# Designing a nanobody against the repressor AseR

The target was the HTH-type transcriptional repressor AseR from Bacillota.

Target sequence: MNRLTNLFKILSDETRLRILVLLFQERCCVCELCGVLNVSQPKISKGLSKLKDLGIVADERKEKFVYYSLKSEDRALLGIIKNIVENIDAYPQLAEDRKNLSDKEKFSSQCCPSY

Starting nanobody, numbered sequentially rather than by an antibody scheme: EVQLLESGGGEVQPGGSLRLSCAASGFIFELFSMSWYRQAPGKQREWVSTINQLDNIGYAESVKGRFTISRDNAKNTLYLQMSSLRAEDTAVYYCAARHGGYNLRKLTNEKRYDYWGQGTLVTVKP

Predicted complex (target, then binder):
Amino acid sequence: MNRLTNLFKILSDETRLRILVLLFQERCCVCELCGVLNVSQPKISKGLSKLKDLGIVADERKEKFVYYSLKSEDRALLGIIKNIVENIDAYPQLAEDRKNLSDKEKFSSQCCPSY
Amino acid sequence: EVQLLESGGGEVQPGGSLRLSCAASGFIFELFSMSWYRQAPGKQREWVSTINQLDNIGYAESVKGRFTISRDNAKNTLYLQMSSLRAEDTAVYYCAARHGGYNLRKLTNEKRYDYWGQGTLVTVKP
């Protein structure tokens, strides 16, 4: 029960939930997440840091950018997120996030590679 | 460490059937969209079919109704059931994978795939 209740605590944060729903659908860099979600970079970075510490997301260098993707093999987490994405039209904010995700490339030019 | 290994190719008479398999390892299979591509000698590689991470399926018009894509997440295996085969289906068939991808239209672009198998040859006799 504690593992399951902690999962719901993780998902109850709006920013973390929106990040996870996007990363289920596409890997994204920080600038893309900021642009698609219309959320400040400090807030996105804080959400990603928490999710990374919990082993739910991982970062990967691809070309000159750092991308985030889902890493967790927890079937409960993946099943919950998949169900949300399958029914995304029932959740107006998430449906808007997906619409903006289709144009995420306009935000990726704003990402700077690590020096 | 990511590997995609196709099998099941061979020679077949026109109108015949084959089932291709692609065994995958080194990634969380159920998070990935999977595709079949094919390349006939002297031609560009072309998209055949996709099954995305939500099990939405797309087919190229040339194979629609004859080919069936499926996946078994428990066995980390992608399949292509081919029936009513024709001479123009002769090609090397490739398995391709990428993380995520809900938009099937974008998944027909081969540049969106990070991992590719070595291919399996399908020959439909004249």
């Amino acid at each position: 029960m504690n593992r399951l209740t902690n999962l719901f605590k993780i998902l109850s944060d709006e920013t973390r939930l929106r990040i996870l729903v996007l990363l289920f659908q596409e890997r994204c860099c920080v600038c893309e997440l900021c642009g698609v979600l219309n959320v400040s970079q400090p807030k996105i970075s804080k959400g990603l840091s928490k999710l990374k510490d919990l082993g739910i997301v991982a970062d990967e260098r691809k070309e000159k950018f750092v991308y985030y993707s889902l890493k967790s093999e927890d079937r409960a987490l993946l099943g919950i997120i998949k169900n949300i994405v399958e029914n995304i039209d029932a959740y107006p904010q998430l449906a808007e996030d997906r619409k903006n995700l289709s144009d995420k490339e306009k935000f990726s030019s704003q990402c700077c590679p690590s020096y | 460490e990511v590997q995609l290994l196709e099998s099941g190719g061979g020679e077949v008479q026109p109108g015949g059937s084959l089932r291709l398999s692609c065994a995958a390892s080194g990634f969380i299979f159920e998070l990935f969209s999977m595709s079949w591509y094919r390349q006939a000698p002297g031609k560009q590689r072309e998209w055949v079919s996709t099954i995305n991470q939500l099990d939405n399926i797309g087919y190229a018009e040339s194979v629609k109704g004859r080919f069936t894509i499926s996946r078994d997440n428990a066995k980390n295996t992608l399949y292509l059931q081919m029936s009513s085969l024709r001479a123009e289906d002769t090609a090397v068939y490739y398995c391709a994978a990428r993380h995520g991808g809900y938009n099937l239209r974008k998944l027909t672009n081969e540049k969106r795939y990070d991992y590719w198998g070595q291919g399996t040859l399908v020959t439909v006799k004249p």

All structures and binding effects described here were computed, and would need confirmation by experiment.

## CDR2 and its neighbours around target Phe24

The first step put methionine in place of the binder's Gln53 and serine in place of its Tyr102. Binding was expected to be on par with the starting design's. Met53 lay against target Phe24 and Gln25 but lacked glutamine's hydrogen bond to the Phe24 backbone. The serine hydrogen-bonded to target Gln25, giving up tyrosine's contacts with target Arg98 and Leu101. Gains and losses may have cancelled, and the starting design remained the current lead.

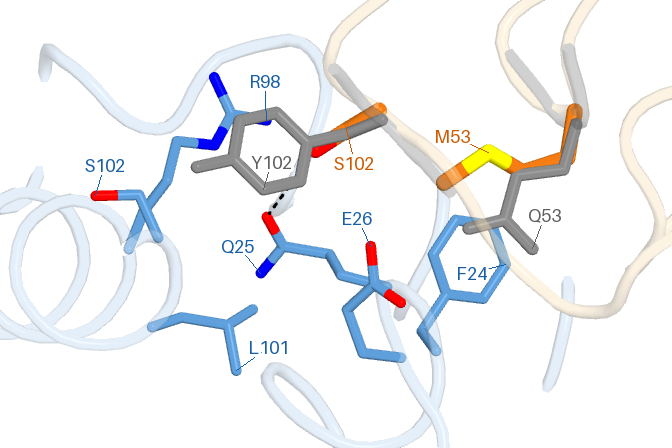
Methionine in place of Gln53 and serine in place of Tyr102, with old side chains gray, new ones orange, and target residues including Phe24, Gln25, Arg98 and Leu101 blue. Each close-up shows one of several predicted models, with close polar atoms joined by dashes; the text follows the consensus of the predictions, so the two can differ.

Asparagine in place of Gln53 came next, and the prediction was an improvement. The shorter amide kept both the packing against target Phe24 and the hydrogen bond to its backbone. Elsewhere, binder Ile28 met target Ser72, while binder His99 and Tyr102 gained hydrogen bonds to the backbones of target Leu70 and Gln25, respectively. Shortening the side chain perhaps let the neighbouring loops settle closer. Asn53 was carried forward.

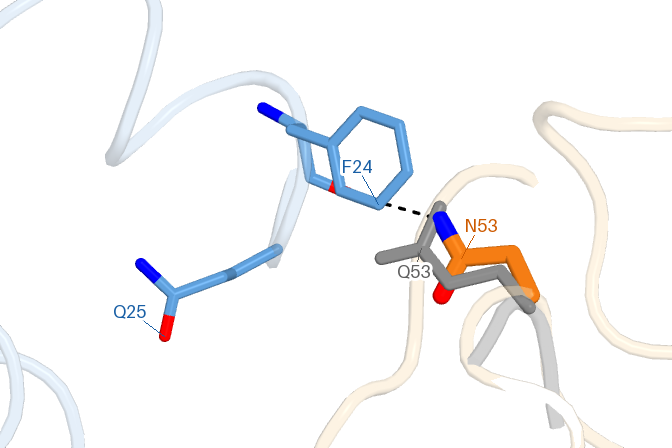
Asparagine in place of Gln53, beside target Phe24 and Gln25.

With lysine in place of Asn53 and asparagine in place of His99, the binder was predicted to fall far short of the current lead. The old residues had hydrogen-bonded to the backbones of target Phe24 and Leu70. The variant could not be placed reliably on the target, so contacts could not explain the loss. Neither substitution was kept.

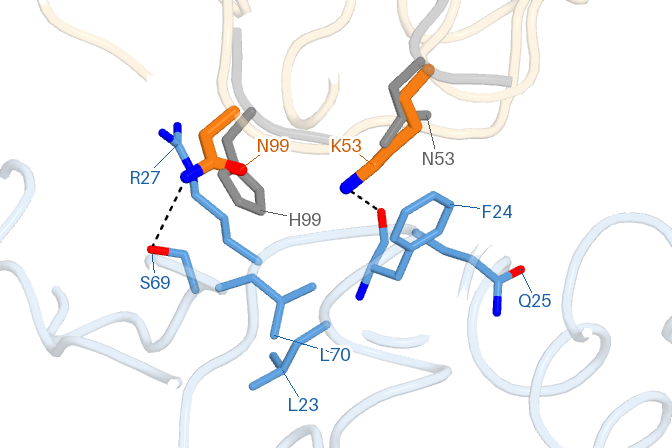
Lysine in place of Asn53 and asparagine in place of His99, with target Phe24, Ser69 and Leu70.

## CDR1 and CDR3 along the target's loops

As a result of threonine in place of Ile28 and tyrosine in place of Arg112, predicted affinity was gained. Ile28 had rested against target Lys71, Ser72 and Glu73, which the smaller threonine only grazed. Arg112 had scarcely reached target Glu105, whereas Tyr112 hydrogen-bonded to target Glu26. Either that bond or a more polar residue beside a polar loop could have helped. Both substitutions entered the current lead.

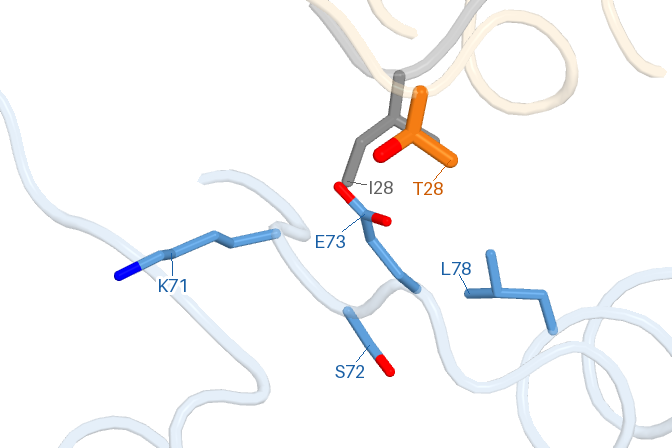
Threonine in place of Ile28, near target Lys71, Ser72, Glu73 and Leu78.

For the variant with glutamate in place of Gly100, binding was expected to be far weaker than the current lead's. Glycine had only brushed target Phe24 and Gln25. Glutamate pressed against target Phe24 and Glu26 and hydrogen-bonded to the backbones of Arg27 and Leu70. The added contacts probably could not repay the cost of confining a long, charged side chain beside an acidic residue. The substitution was dropped.

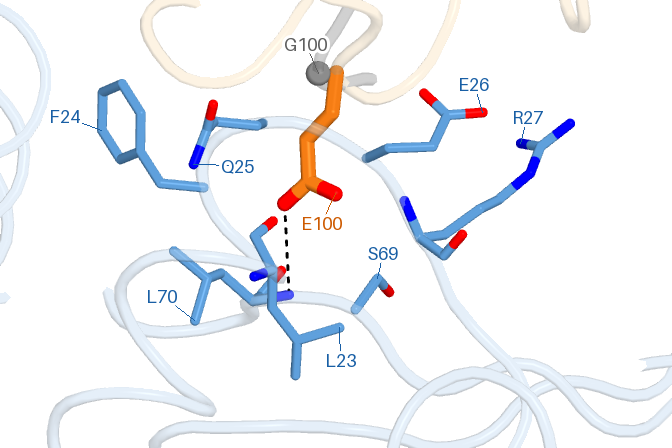
Glutamate in place of Gly100, among target Phe24, Glu26, Arg27 and Leu70.

Valine in place of Gly101, together with serine in place of Tyr112, amounted to a predicted setback. Valine touched target Glu26 but lost the main-chain hydrogen bond between glycine and target Gln25. Serine gave up tyrosine's bond to target Glu26 and hardly reached Arg27. The salt bridge to Glu26 also passed from binder Arg98 to binder Lys106. Either lost hydrogen bond may have mattered, and the current lead stood.

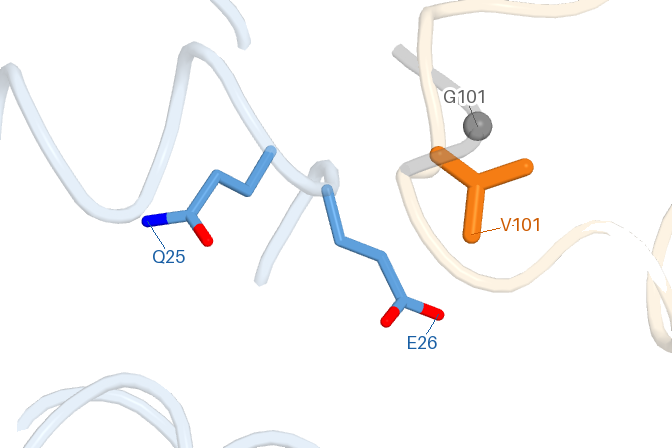
Valine in place of Gly101, beside target Gln25 and Glu26.

With asparagine in place of His99 and threonine in place of Gly100, the modelled binder appeared to outbind the current lead. Asn99 shed histidine's packing against target Ser69 and Leu70 but preserved the hydrogen bond to the Leu70 backbone. Where glycine had offered little, Thr100 leaned on target Phe24 and hydrogen-bonded to the backbone of Arg27. Binder Thr28 also gained a bond to the backbone of target Ser72, although Asn53 no longer packed against Phe24. Small, neutral threonine plausibly fitted where glutamate had not, but its contribution was not isolated. Both substitutions were carried forward.

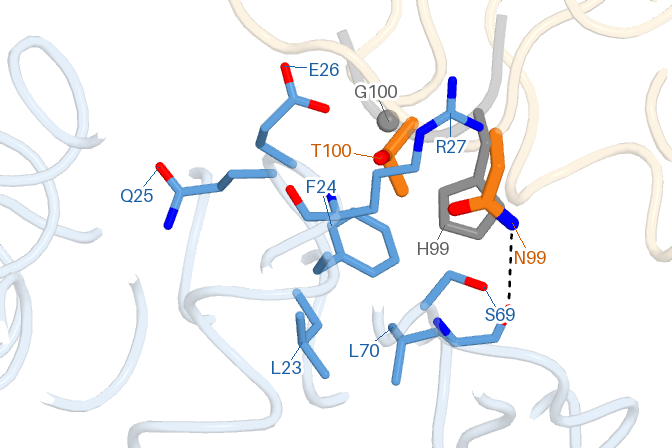
Asparagine in place of His99 and threonine in place of Gly100, with target Phe24, Arg27, Ser69 and Leu70.

When lysine was put in place of Thr100 and glutamine in place of Asp114, much predicted affinity was lost. No dependable model of the complex emerged, leaving the new contacts unknown. The change removed both threonine's fit against target Phe24 and Arg27 and the charge behind aspartate's salt bridges to target Arg27 and Lys62. Either could have been costly, and the pair was discarded.

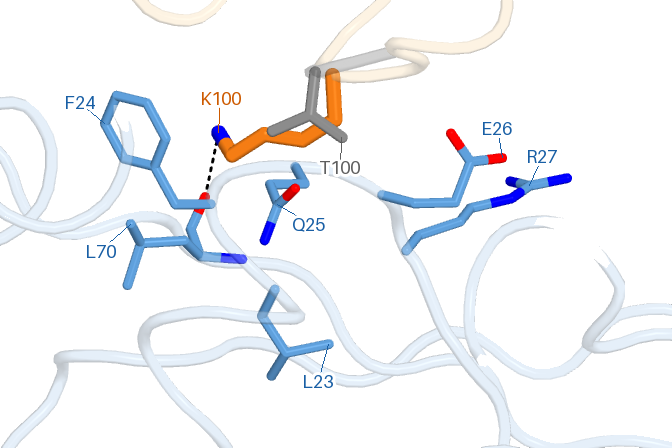
Lysine in place of Thr100, with target Phe24, Glu26, Arg27 and Leu70.

The next step placed serine at Asn99 and glutamine at Lys106, and binding was expected to be far weaker than the current lead's. Serine, apparently too short, lost the hydrogen bond to the backbone of target Leu70. Glutamine forfeited lysine's salt bridge with target Glu105 and merely skimmed Glu26. The bond from binder Thr28 to target Ser72 disappeared too. Neither substitution was retained.

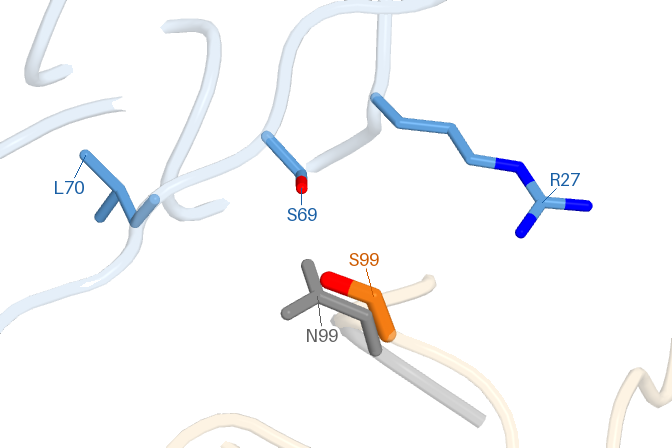
Serine in place of Asn99, near target Arg27, Ser69 and Leu70.

## The target surface from Ser69 to Leu78

Isoleucine in place of Glu30 was computed to be a neutral change. Glutamate had formed a salt bridge with target Arg75 and lain against Leu78, and isoleucine kept only the latter contact. The salt bridge may have been worth little, as is common for those exposed to water. The current lead kept Glu30.

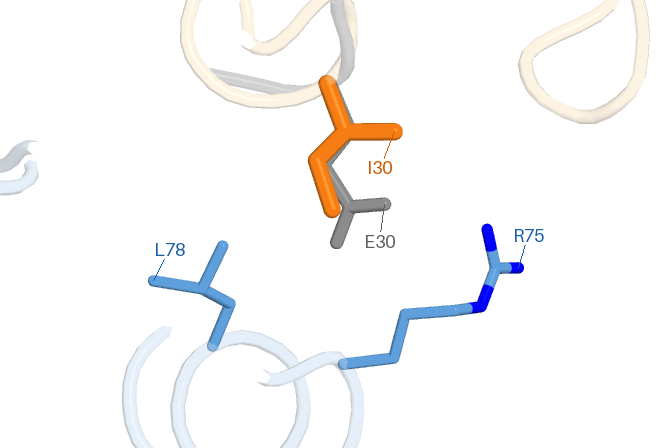
Isoleucine in place of Glu30, beside target Arg75 and Leu78.

With histidine in place of Thr28 and valine in place of Asn99, the binder was predicted to underperform the current lead. Histidine rested on target Glu73 instead of bonding to the Ser72 backbone, and valine on target Arg27 and Ser69 instead of bonding to the Leu70 backbone. Binder Tyr102 gained a bond to the backbone of target Ser102, while binder Arg98 lost its packing against target Arg27. Simple contact seemed a poor exchange for the original hydrogen bonds, and the variant was set aside.

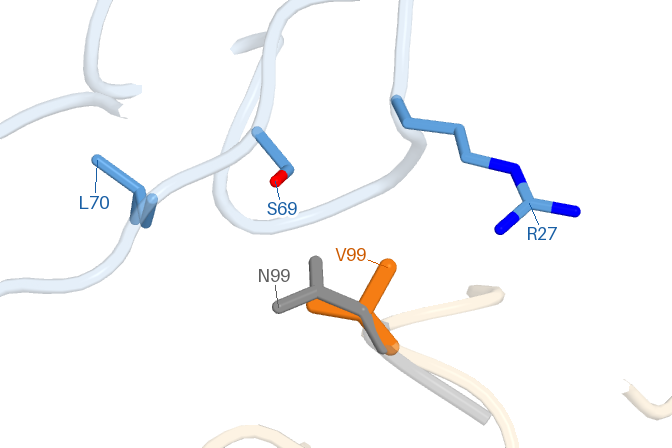
Valine in place of Asn99, near target Arg27, Ser69 and Leu70.

As a result of leucine in place of Glu30, predicted affinity was neither gained nor lost. Leucine lay against target Arg75 and Leu78 without the salt bridge, and binder Asp55 came near the like charge of target Glu86. As with isoleucine, contact with Leu78 seemed sufficient here. Glu30 again stayed.

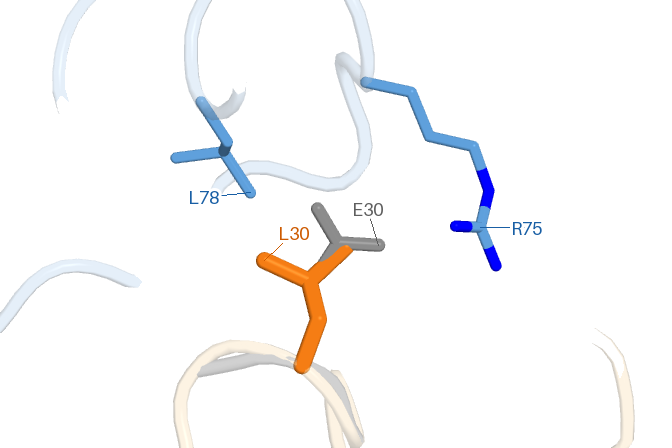
Leucine in place of Glu30, beside target Arg75 and Leu78.

## CDR3 between target Phe24 and Leu70

For glutamate in place of Thr100 combined with tryptophan in place of Tyr112, binding was expected to be far weaker than the current lead's. Glutamate contacted target Leu23 through Glu26 and Ser69, and bonded to the backbone of Leu70 rather than Arg27. Binder Asn99 switched its bond from that backbone to target Ser69, and binder Thr28 lost its bond to Ser72. Tryptophan lay against target Glu26, whereas tyrosine in this lead only grazed Arg27. Its earlier result made glutamate the likelier cause, and neither substitution was kept.

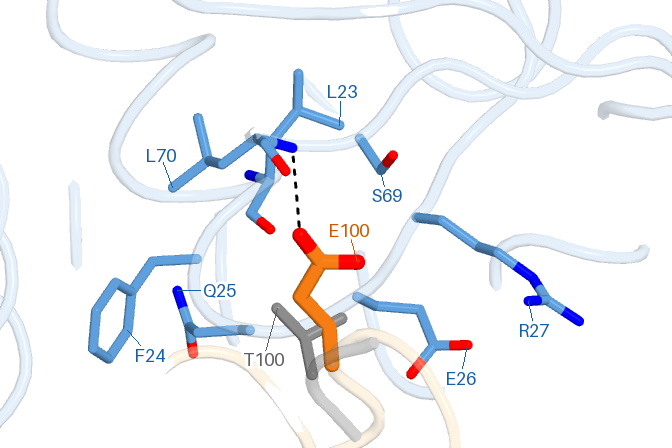
Glutamate in place of Thr100, among target Leu23 through Arg27, Ser69 and Leu70.

Phenylalanine in place of Thr100, tried alone, was a large predicted setback. The ring touched target Leu23, Phe24, Glu26, Ser69 and Leu70, but threonine's bond to the Arg27 backbone was gone. In CDR1, Thr28, Glu30 and Leu31 lost contacts with target Ser72, Leu78 and Leu70, respectively. This suggested that bulk, even without charge, pushed the neighbouring loop away. Thr100 was retained.

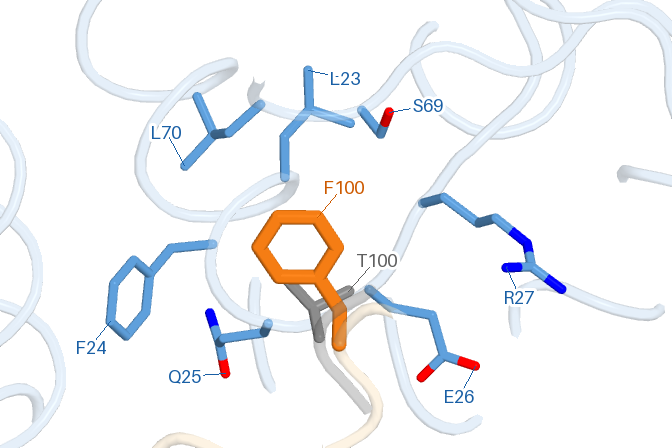
Phenylalanine in place of Thr100, among target Leu23, Phe24, Glu26, Ser69 and Leu70.

With glutamine in place of Asn53 and glycine in place of Thr100, both starting residues, the binder was predicted to trail the current lead by a wide margin. Glutamine kept the bond to the backbone of target Phe24, adding packing there and a bond to the Gln25 backbone. Glycine surrendered threonine's hold on target Phe24 and Arg27, and binder Arg98 stopped packing against Arg27. Glutamine's extra contacts apparently could not compensate, and the current lead was unchanged.

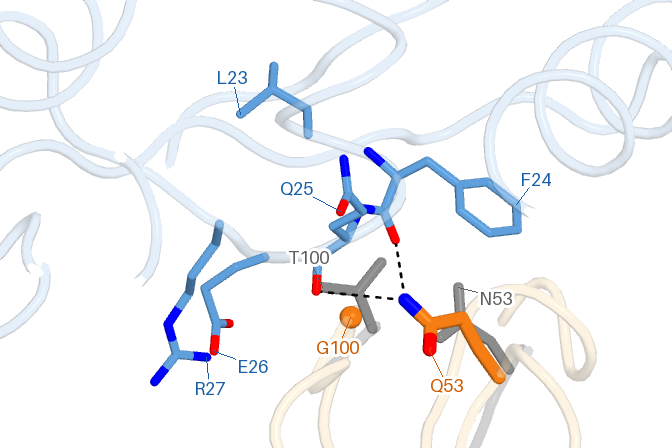
Glutamine in place of Asn53 and glycine in place of Thr100, with target Leu23 through Arg27.

When isoleucine was put in place of Thr28 and glutamine in place of Asn99, computed affinity fell sharply. Isoleucine traded the bond to the backbone of target Ser72 for contact with Lys71 and Glu73. Glutamine still bonded to the backbone of target Leu70 and added a bond to Ser69, but binder Arg98 lost its packing against target Arg27. The longer amide may have shifted CDR3, or the loss at position 28 may have dominated. The pair was not adopted.

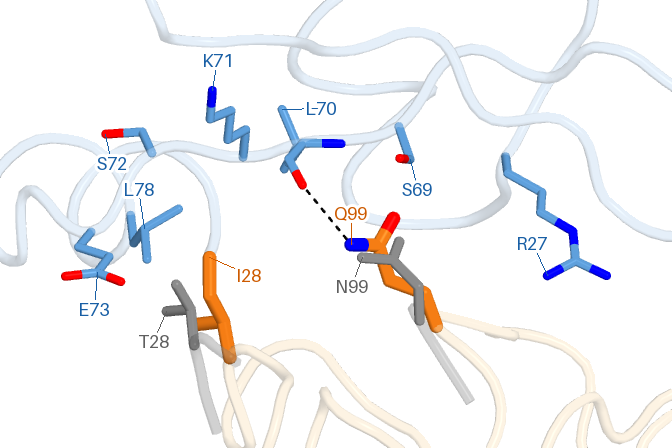
Isoleucine in place of Thr28 and glutamine in place of Asn99, with target Arg27 and Ser69 through Glu73.

## The interface as a whole

The best design carried Thr28, Asn53, Asn99, Thr100 and Tyr112. It was predicted to bind far better than the starting nanobody, with a confidently modelled interface.

Final sequence: EVQLLESGGGEVQPGGSLRLSCAASGFTFELFSMSWYRQAPGKQREWVSTINNLDNIGYAESVKGRFTISRDNAKNTLYLQMSSLRAEDTAVYYCAARNTGYNLRKLTNEKYYDYWGQGTLVTVKP

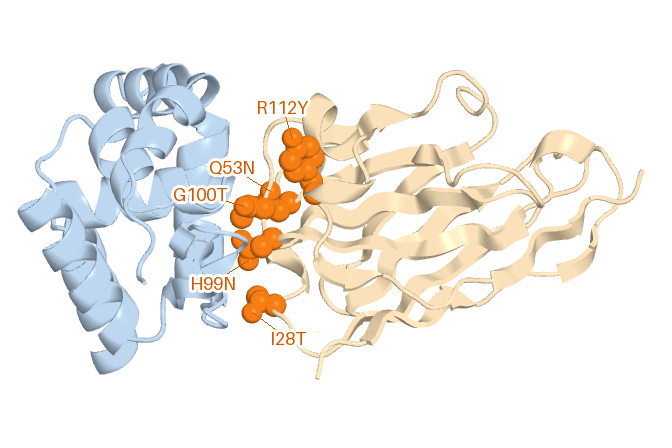
The whole final complex, with the target pale blue, the binder pale orange, and side chains that differ from the start as orange spheres.

The predictions favored compact, neutral, polar side chains that reached the target's backbone: binder Thr28 to Ser72, Asn53 to Phe24, Asn99 to Leu70 and Thr100 to Arg27. Of these, only Asn53 was introduced alone. Binder Gly101 and Tyr102 added main-chain bonds to target Gln25, while the role of Tyr112 remained uncertain.

Around these bonds, binder Leu31 and Leu54, never varied, covered the hydrophobic target residues Phe24, Leu70, Leu78 and Val85. Salt bridges joined binder Asp55 to target Lys82, Arg98 to Glu26, Lys106 to Glu105, and Asp114 to Arg27 and Lys62. Position 30 accepted glutamate, isoleucine or leucine, each touching target Leu78.

The predictions argued most clearly against large or charged residues at position 100. They also disfavored variants that broke the backbone-directed bonds at positions 28, 99 or 101, or removed the charges at 106 or 114, although those substitutions were tested only in pairs. On this surface, a side chain sized to make its hydrogen bond without disturbing its neighbours was generally predicted to serve better than one that simply touched more of the target.